# Substitutions in a nanobody against peptidylprolyl isomerase

The target is a peptidylprolyl isomerase: MGVQKTTLQEGTGPIPKPGQQVTIQYTGYLKDTTKPDNKGEKFDSSVGRGPFVVQIGTGQVIKGWDEGVTTMKQGEKATLDITSGFPGHIPPNASLIFDVELQKVQ

The starting nanobody, numbered sequentially along its chain: QVQLQESGGGLVQAGGSLRLSCTTSGFDFSQYGGSWFRQAPGEEREFVGRINPVGGETRYADSVKGRFTISRDNAKNTFYLQMNSLKTEDTAVYYCAALHTILDVTYWGQGTQVTVSS

Predicted starting complex, target first:
Amino acid sequence: MGVQKTTLQEGTGPIPKPGQQVTIQYTGYLKDTTKPDNKGEKFDSSVGRGPFVVQIGTGQVIKGWDEGVTTMKQGEKATLDITSGFPGHIPPNASLIFDVELQKVQ
Amino acid sequence: QVQLQESGGGLVQAGGSLRLSCTTSGFDFSQYGGSWFRQAPGEEREFVGRINPVGGETRYADSVKGRFTISRDNAKNTFYLQMNSLKTEDTAVYYCAALHTILDVTYWGQGTQVTVSS
């Protein structure tokens, strides 16, 4: 598993199955072990733009999201520590930290 | 259709300046990072710098820090590379790219030639 999830707040709703649509608020950071909570440079956030809506578990997002979000309950807040880097987007082999809230499963 | 179009390339003397533009269409660029890459003949494509989709934070390759600046204008679906204090080793084809880290999508431009003469 190329992701480690740490639950910050338990959810009470359903766990999304692959192919379902999810609504997520997120903030993404480059992992930097010299910083508190390993959160380096913030590179994106849905806060202020509205939540991100996407089909989960089908390869439409990075693998760490497909693997991590499908373990979350609706209503859960968690941190996803994604250890697989991405050539061409962020420094090769960069690790990512996402704070996520799974708001809705449809 | 998705399109990225570089402009502003050309011939410039060493020590000079040049500004490249990348105009995007066919997608919502505001959710994407903007990146510049370059490739000299016989070399691998080299990262030059990027600007994040929100907040405008930038990161540069060491070879261009202090000389190159990336900016973006989301209202115009455009981002820029300002190149100052140009050196002959900056000669390359410059490519723009739009990247979405979560969707794992990269769109590429076709490149523009920058030639720095001594």

Every structure and every effect on binding described here is computed, not measured.

## Design 1: Ile102 to methionine

With methionine in place of Ile102 in CDR3, the nanobody is predicted to bind far more weakly than the starting sequence, which remains the reference. Isoleucine sits in a hydrophobic pocket formed by target Tyr26, Phe52, Val61, Trp65 and Phe98, and its backbone hydrogen-bonds to that of target Ile62. Methionine yields no reliable model of the complex, perhaps because its flexible, unbranched chain fits the pocket poorly.

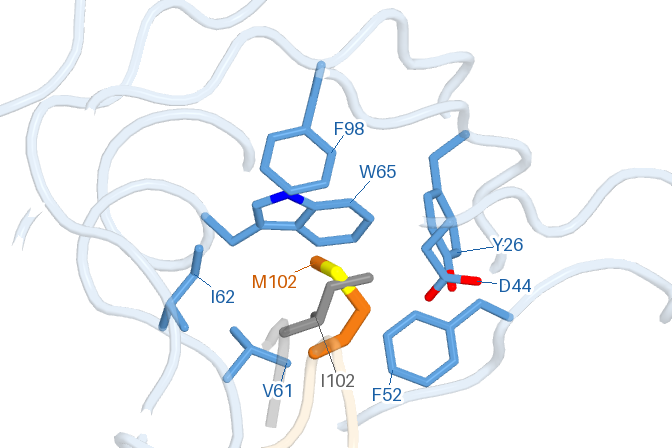
Binder Ile102 (gray) and its methionine replacement (orange), with target residues in blue, including Tyr26, Trp65 and Phe98. Throughout, dashed lines are the polar contacts of just the one model drawn; some don't hold up in repeat predictions, and the text doesn't count them.

## Design 2: Pro53 to serine

Serine in place of Pro53 in CDR2 comes out far ahead in the prediction. Proline only rests against target Asp44, whereas serine hydrogen-bonds to it, and a hydroxyl is probably the better partner for a carboxylate. Binder Arg50 also gains a salt bridge with target Glu41, and binder Val54 meets target Ser45. This design becomes the reference.

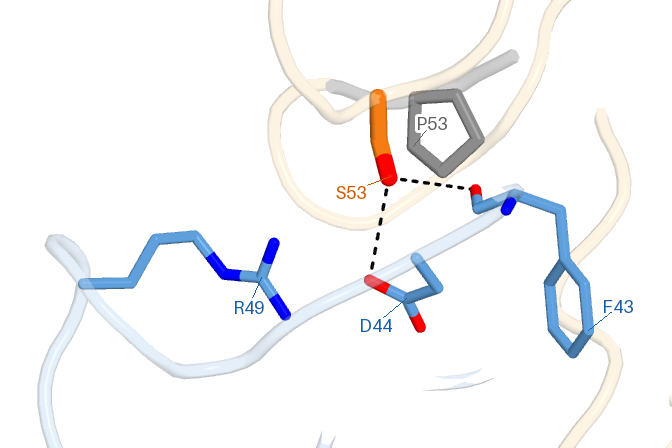
Serine in place of Pro53, with target Phe43, Asp44 and Arg49.

## Design 3: Glu57 to threonine

Threonine in place of Glu57 in CDR2 leaves predicted affinity about the same. Glutamate only grazes target Lys42, so there seems little to lose. Threonine lies against target Glu41, which also gains a hydrogen bond from binder Asn52, but these contacts bring no net advantage. The reference keeps Glu57.

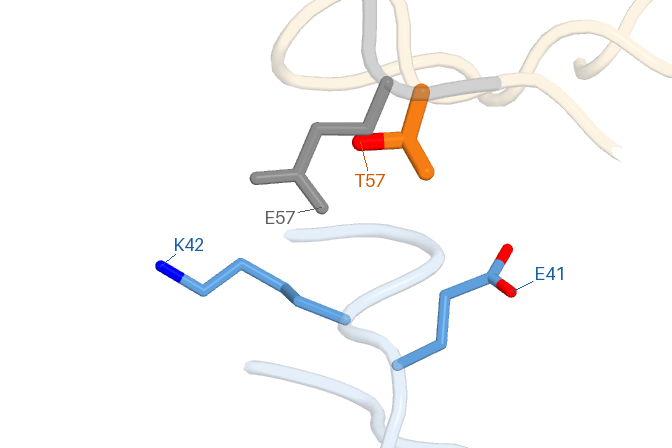
Threonine in place of Glu57, with target Glu41 and Lys42.

## Design 4: Ile102 to leucine

With leucine in place of Ile102, predicted affinity rises. Leucine keeps the pocket contacts and the backbone hydrogen bond, and it now also presses against target Ile62, while binder Asp104 loses its contact there. Since leucine and isoleucine are isomers, the gain probably reflects shape, with the branch one carbon farther from the backbone. The reference now carries Ser53 and Leu102.

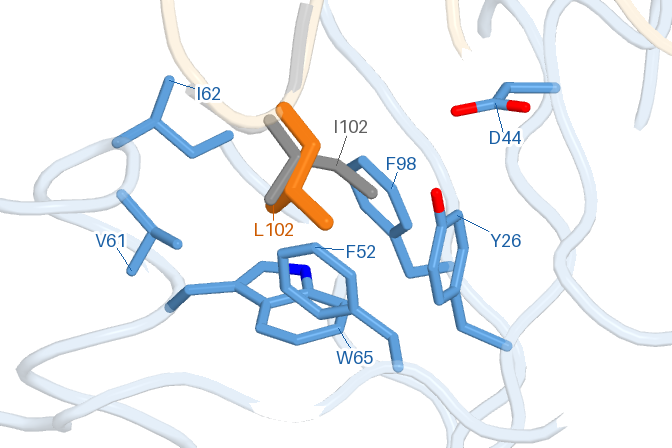
Leucine in place of Ile102, among target residues including Phe52, Ile62 and Trp65.

## Design 5: Val54 to asparagine

Asparagine in place of Val54 in CDR2 comes out far behind in the prediction. Valine lies against target Lys42, Asp44 and Ser45, but the asparagine variant cannot be placed on the target with confidence. Although these neighbors are polar, the site appears to prefer a compact nonpolar side chain, and Val54 stays.

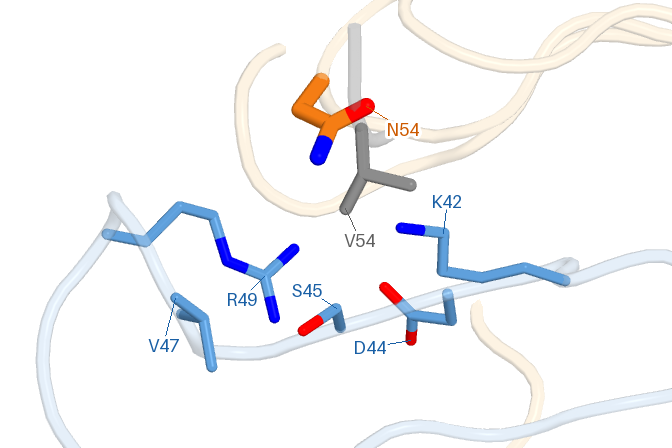
Asparagine in place of Val54, with target residues including Lys42, Asp44 and Ser45.

## Design 6: Ser53 to proline

Proline in place of Ser53 restores the starting residue, and predicted affinity falls sharply. The hydrogen bond to target Asp44 gives way to glancing contact with target Phe43 and Asp44. Binder Val54 loses touch with target Lys42, and binder Glu57 comes against the like-charged target Glu41. As in design 2, serine seems both to supply a hydrogen bond and to help seat the loop, and it is retained.

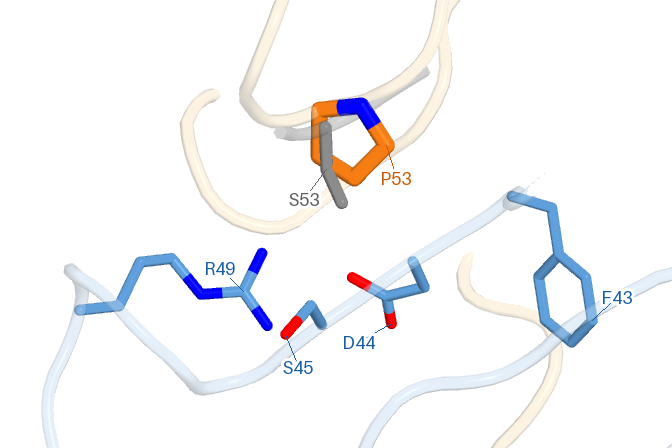
Proline in place of Ser53, with target Phe43, Asp44, Ser45 and Arg49.

## Design 7: Arg50 to lysine

Lysine in place of Arg50 in CDR2 comes out about level in the prediction. It preserves the salt bridge with target Glu41 and adds a hydrogen bond to target His89. Meanwhile, target Glu41 loses its salt bridge with binder Arg59 and gains a hydrogen bond from binder Asn52. Either positive side chain apparently serves, and the reference keeps arginine.

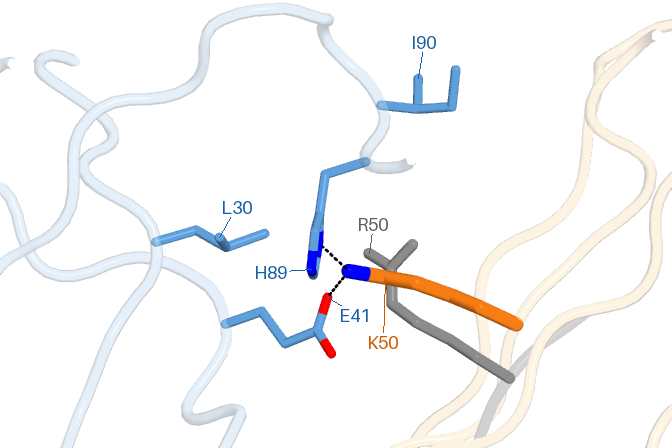
Lysine in place of Arg50, with target Leu30, Glu41, His89 and Ile90.

## Design 8: Leu102 to phenylalanine

With phenylalanine in place of Leu102, the nanobody is predicted to bind much more weakly. Leucine fits among target Tyr26, Phe52, Val61, Ile62, Trp65 and Phe98, whereas phenylalanine gives no dependable bound structure. Its rigid ring may be too large for the pocket. Taken with methionine, this suggests that hydrophobicity alone is insufficient. Leu102 stays.

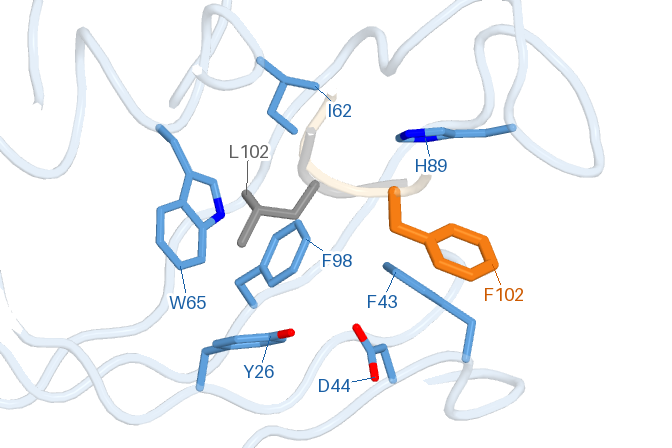
Phenylalanine in place of Leu102, with target residues including Tyr26, Trp65 and Phe98.

## Design 9: Val54 to arginine

Arginine in place of Val54 makes predicted affinity fall steeply. It still touches target Ser45 and hydrogen-bonds to the backbone of target Val47, but gives up valine's contacts with target Lys42 and Asp44. The new bond apparently cannot make up for the close fit of a small nonpolar group, so the reference is unchanged.

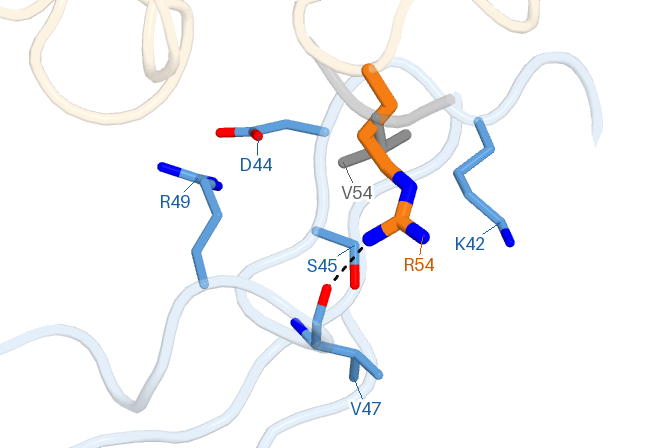
Arginine in place of Val54, with target residues including Ser45 and Val47.

## Design 10: Arg50 to tyrosine

Tyrosine in place of Arg50 comes out far behind the reference in the prediction. It rests against target Ile90, but the salt bridge with target Glu41 is gone. Because lysine is tolerated here, the missing positive charge is a likely cause, and the substitution is dropped.

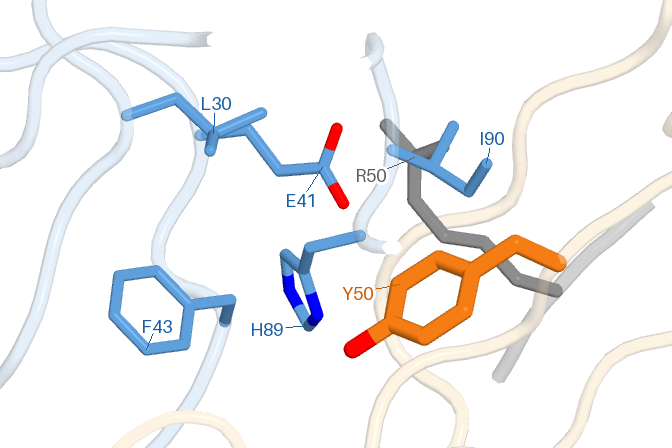
Tyrosine in place of Arg50, with target residues including Glu41 and Ile90.

## Design 11: Thr101 to serine

With serine in place of Thr101 in CDR3, predicted affinity falls by a wide margin. In the reference, threonine contacts target Phe43, Phe86 and His89 and hydrogen-bonds to that histidine. Serine keeps the hydroxyl but lacks the methyl group, and no trustworthy binding arrangement emerges. The methyl may fill space among the rings and help orient the hydroxyl. Thr101 is kept.

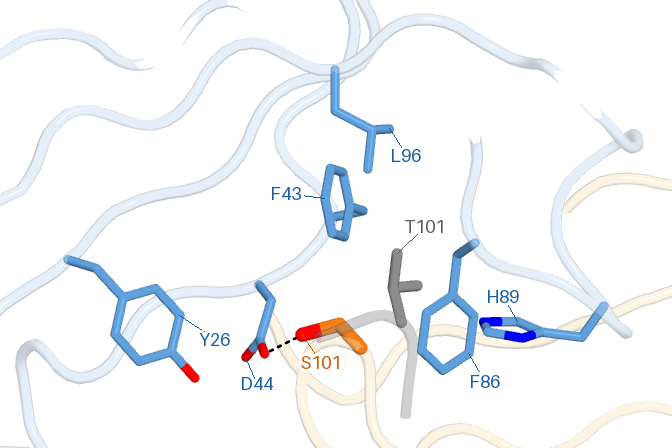
Serine in place of Thr101, with target residues including Phe43, Phe86 and His89.

## Design 12: Leu103 to threonine

Threonine in place of Leu103 in CDR3 gives a design predicted to bind far more weakly. Both side chains merely brush target Phe52, Gln60 and Val61, and the only other change is a new contact between binder Glu57 and target Glu41. The contacts do not explain so large a loss. Leu103 remains.

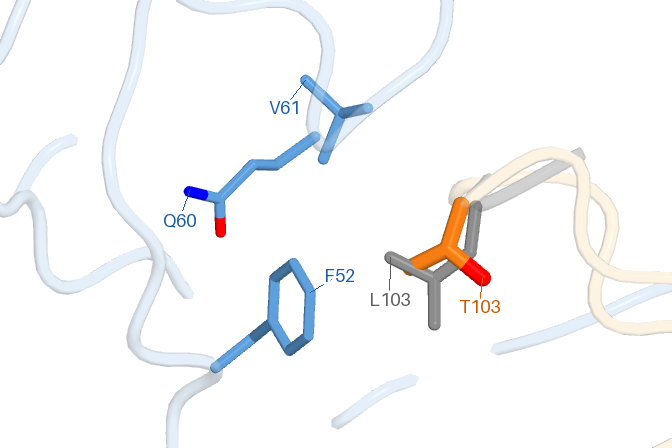
Threonine in place of Leu103, with target Phe52, Gln60 and Val61.

## Design 13: Asn52 to proline

Proline in place of Asn52 in CDR2 comes out behind in the prediction. Contact with target Phe43 survives, but the hydrogen bond to the backbone of target Lys42 disappears, as does binder Val54's contact with that lysine. Proline cannot donate a hydrogen bond, which plausibly accounts for the loss. The reference retains Asn52.

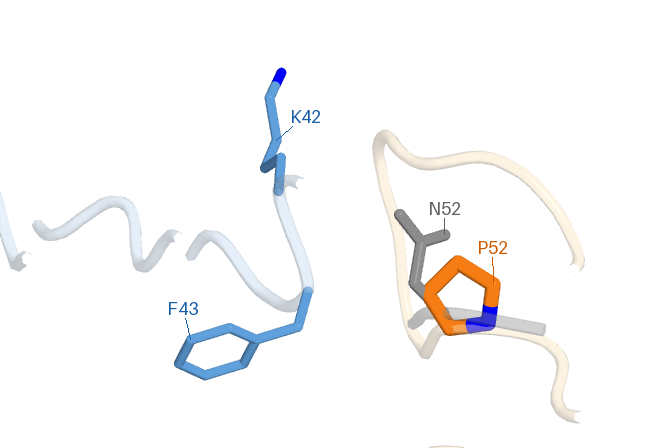
Proline in place of Asn52, with target Lys42 and Phe43.

## Design 14: Gly56 to aspartate

With aspartate in place of Gly56 in CDR2, the nanobody is predicted to bind more tightly. Glycine has no lasting contact with the target, whereas aspartate forms a salt bridge with target Lys42. Binder Glu57 also settles against that lysine and hydrogen-bonds to its backbone. These gains seem to outweigh binder Val54's lost contacts with target Lys42 and Asp44. Asp56 joins Ser53 and Leu102 in the reference.

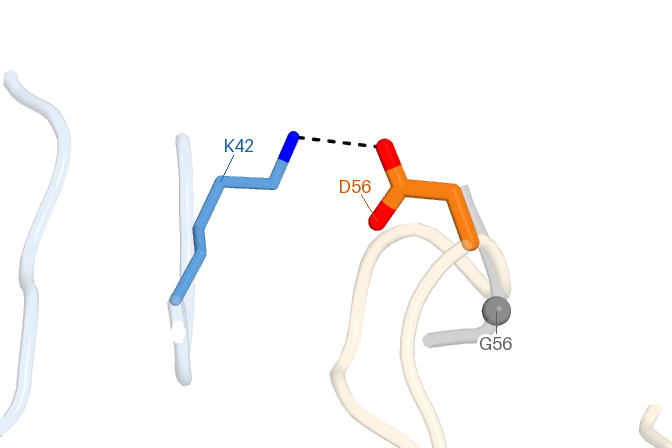
Aspartate in place of Gly56 beside target Lys42, with the previous binder superimposed on the new pose.

## Design 15: Arg50 to asparagine

Asparagine in place of Arg50 brings a large fall in predicted affinity. Arginine pairs with target Glu41 and, in this reference, also touches target Ile90, while the shorter, neutral asparagine makes no persistent contact. Binder Arg59 now meets target Ile90 and hydrogen-bonds to its backbone, apparently without compensating. The result again suggests a need for a long, positive side chain, and Arg50 stays.

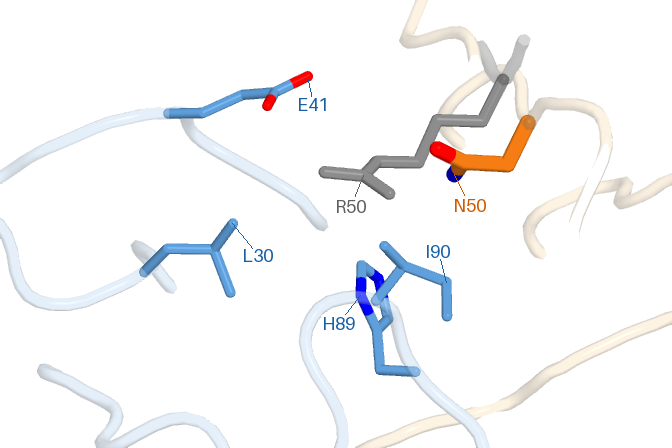
Asparagine in place of Arg50, with target Leu30, Glu41, His89 and Ile90.

## Design 16: Glu57 to arginine

Arginine in place of Glu57 comes out far behind in the prediction and is not kept. Glutamate lies against target Lys42 and bonds to its backbone, whereas arginine finds no stable partner, and binder Arg59 loses its packing against target Glu41. A positive charge may be unwelcome so near the lysine. Neutral threonine is tolerated in design 3, although glutamate has less contact to lose there.

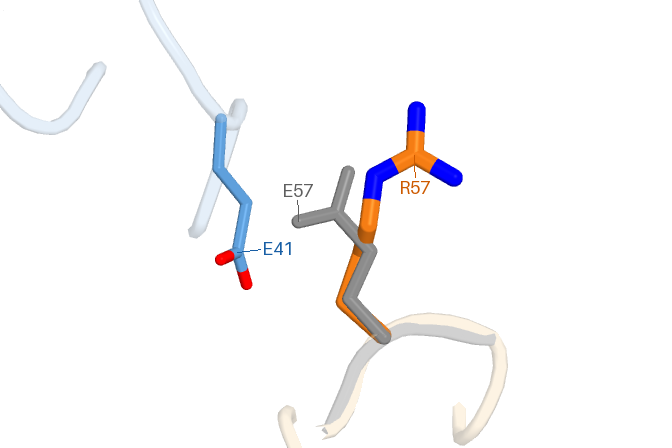
Arginine in place of Glu57 with target Glu41, the previous binder superimposed on the new pose.

## Design 17: His100 to alanine

With alanine in place of His100 in CDR3, predicted affinity is essentially unchanged. Histidine only skims target Tyr26 and Asp44, and alanine makes no consistent contact. Binder Leu103 also loses contact with target Phe52, at no evident cost. The histidine ring appears to contribute little, though the reference keeps it.

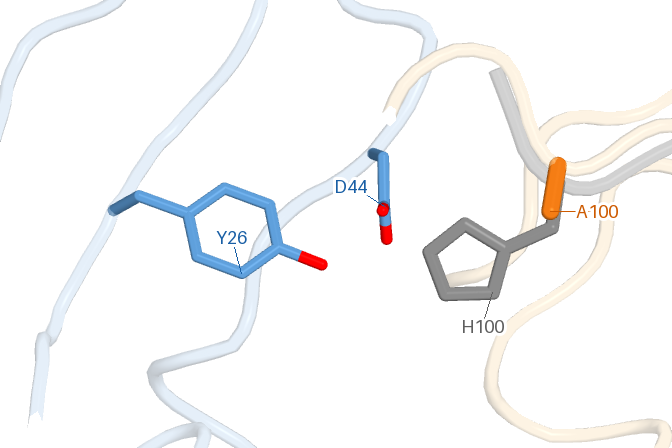
Alanine in place of His100, with target Tyr26 and Asp44.

## Design 18: Gln31 to glutamate

Glutamate in place of Gln31 in CDR1 comes out roughly even in the prediction. Both side chains lie against target Arg49, and the added negative charge forms no salt bridge with it, which may be why nothing is gained. Gln31 is retained.

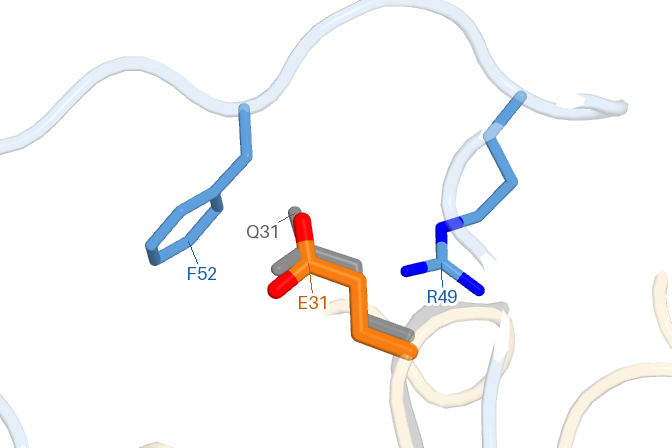
Glutamate in place of Gln31, with target Arg49 and Phe52.

## The final design

Design 14 ranks highest in the series. It carries serine in place of Pro53, aspartate in place of Gly56 and leucine in place of Ile102. Its interface is modelled with confidence, and it is predicted to bind far more tightly than the starting nanobody.

Its sequence: QVQLQESGGGLVQAGGSLRLSCTTSGFDFSQYGGSWFRQAPGEEREFVGRINSVGDETRYADSVKGRFTISRDNAKNTFYLQMNSLKTEDTAVYYCAALHTLLDVTYWGQGTQVTVSS

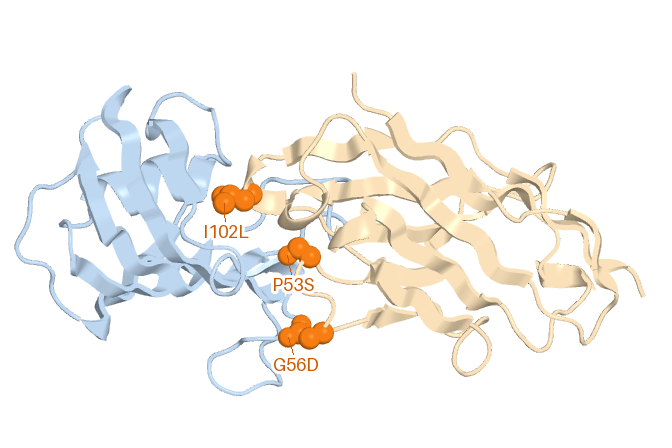
The final complex, with the target in pale blue, the binder in pale orange and the side chains that differ from the start as orange spheres.

## What this target wants from a binder

In CDR3, the predictions favor a closely fitted aliphatic anchor. Binder Leu102 occupies the pocket lined by target Tyr26, Phe52, Val61 and Trp65, with a backbone hydrogen bond to target Ile62. Isoleucine does less well there, and methionine and phenylalanine far less well. On either side, binder Thr101, against target Phe43, is strongly preferred to serine, and binder Leu103 to threonine, the latter for no clear structural reason.

In CDR2, they favor side chains that complement the target stretch from Glu41 to Ser45. Binder position 50 needs arginine or lysine to pair with target Glu41. Binder Asn52 and Ser53 supply hydrogen bonds to the target's Lys42 backbone and Asp44, respectively, and compact binder Val54 lies against target Ser45. Binder Asp56 pairs with target Lys42, supported by binder Glu57.

The same predictions argue against neutral tyrosine or asparagine at binder position 50, proline at 52 or 53, larger polar residues at 54 and arginine at 57. Binder positions 31 and 100 each tolerate the one substitution tried, without a predicted gain.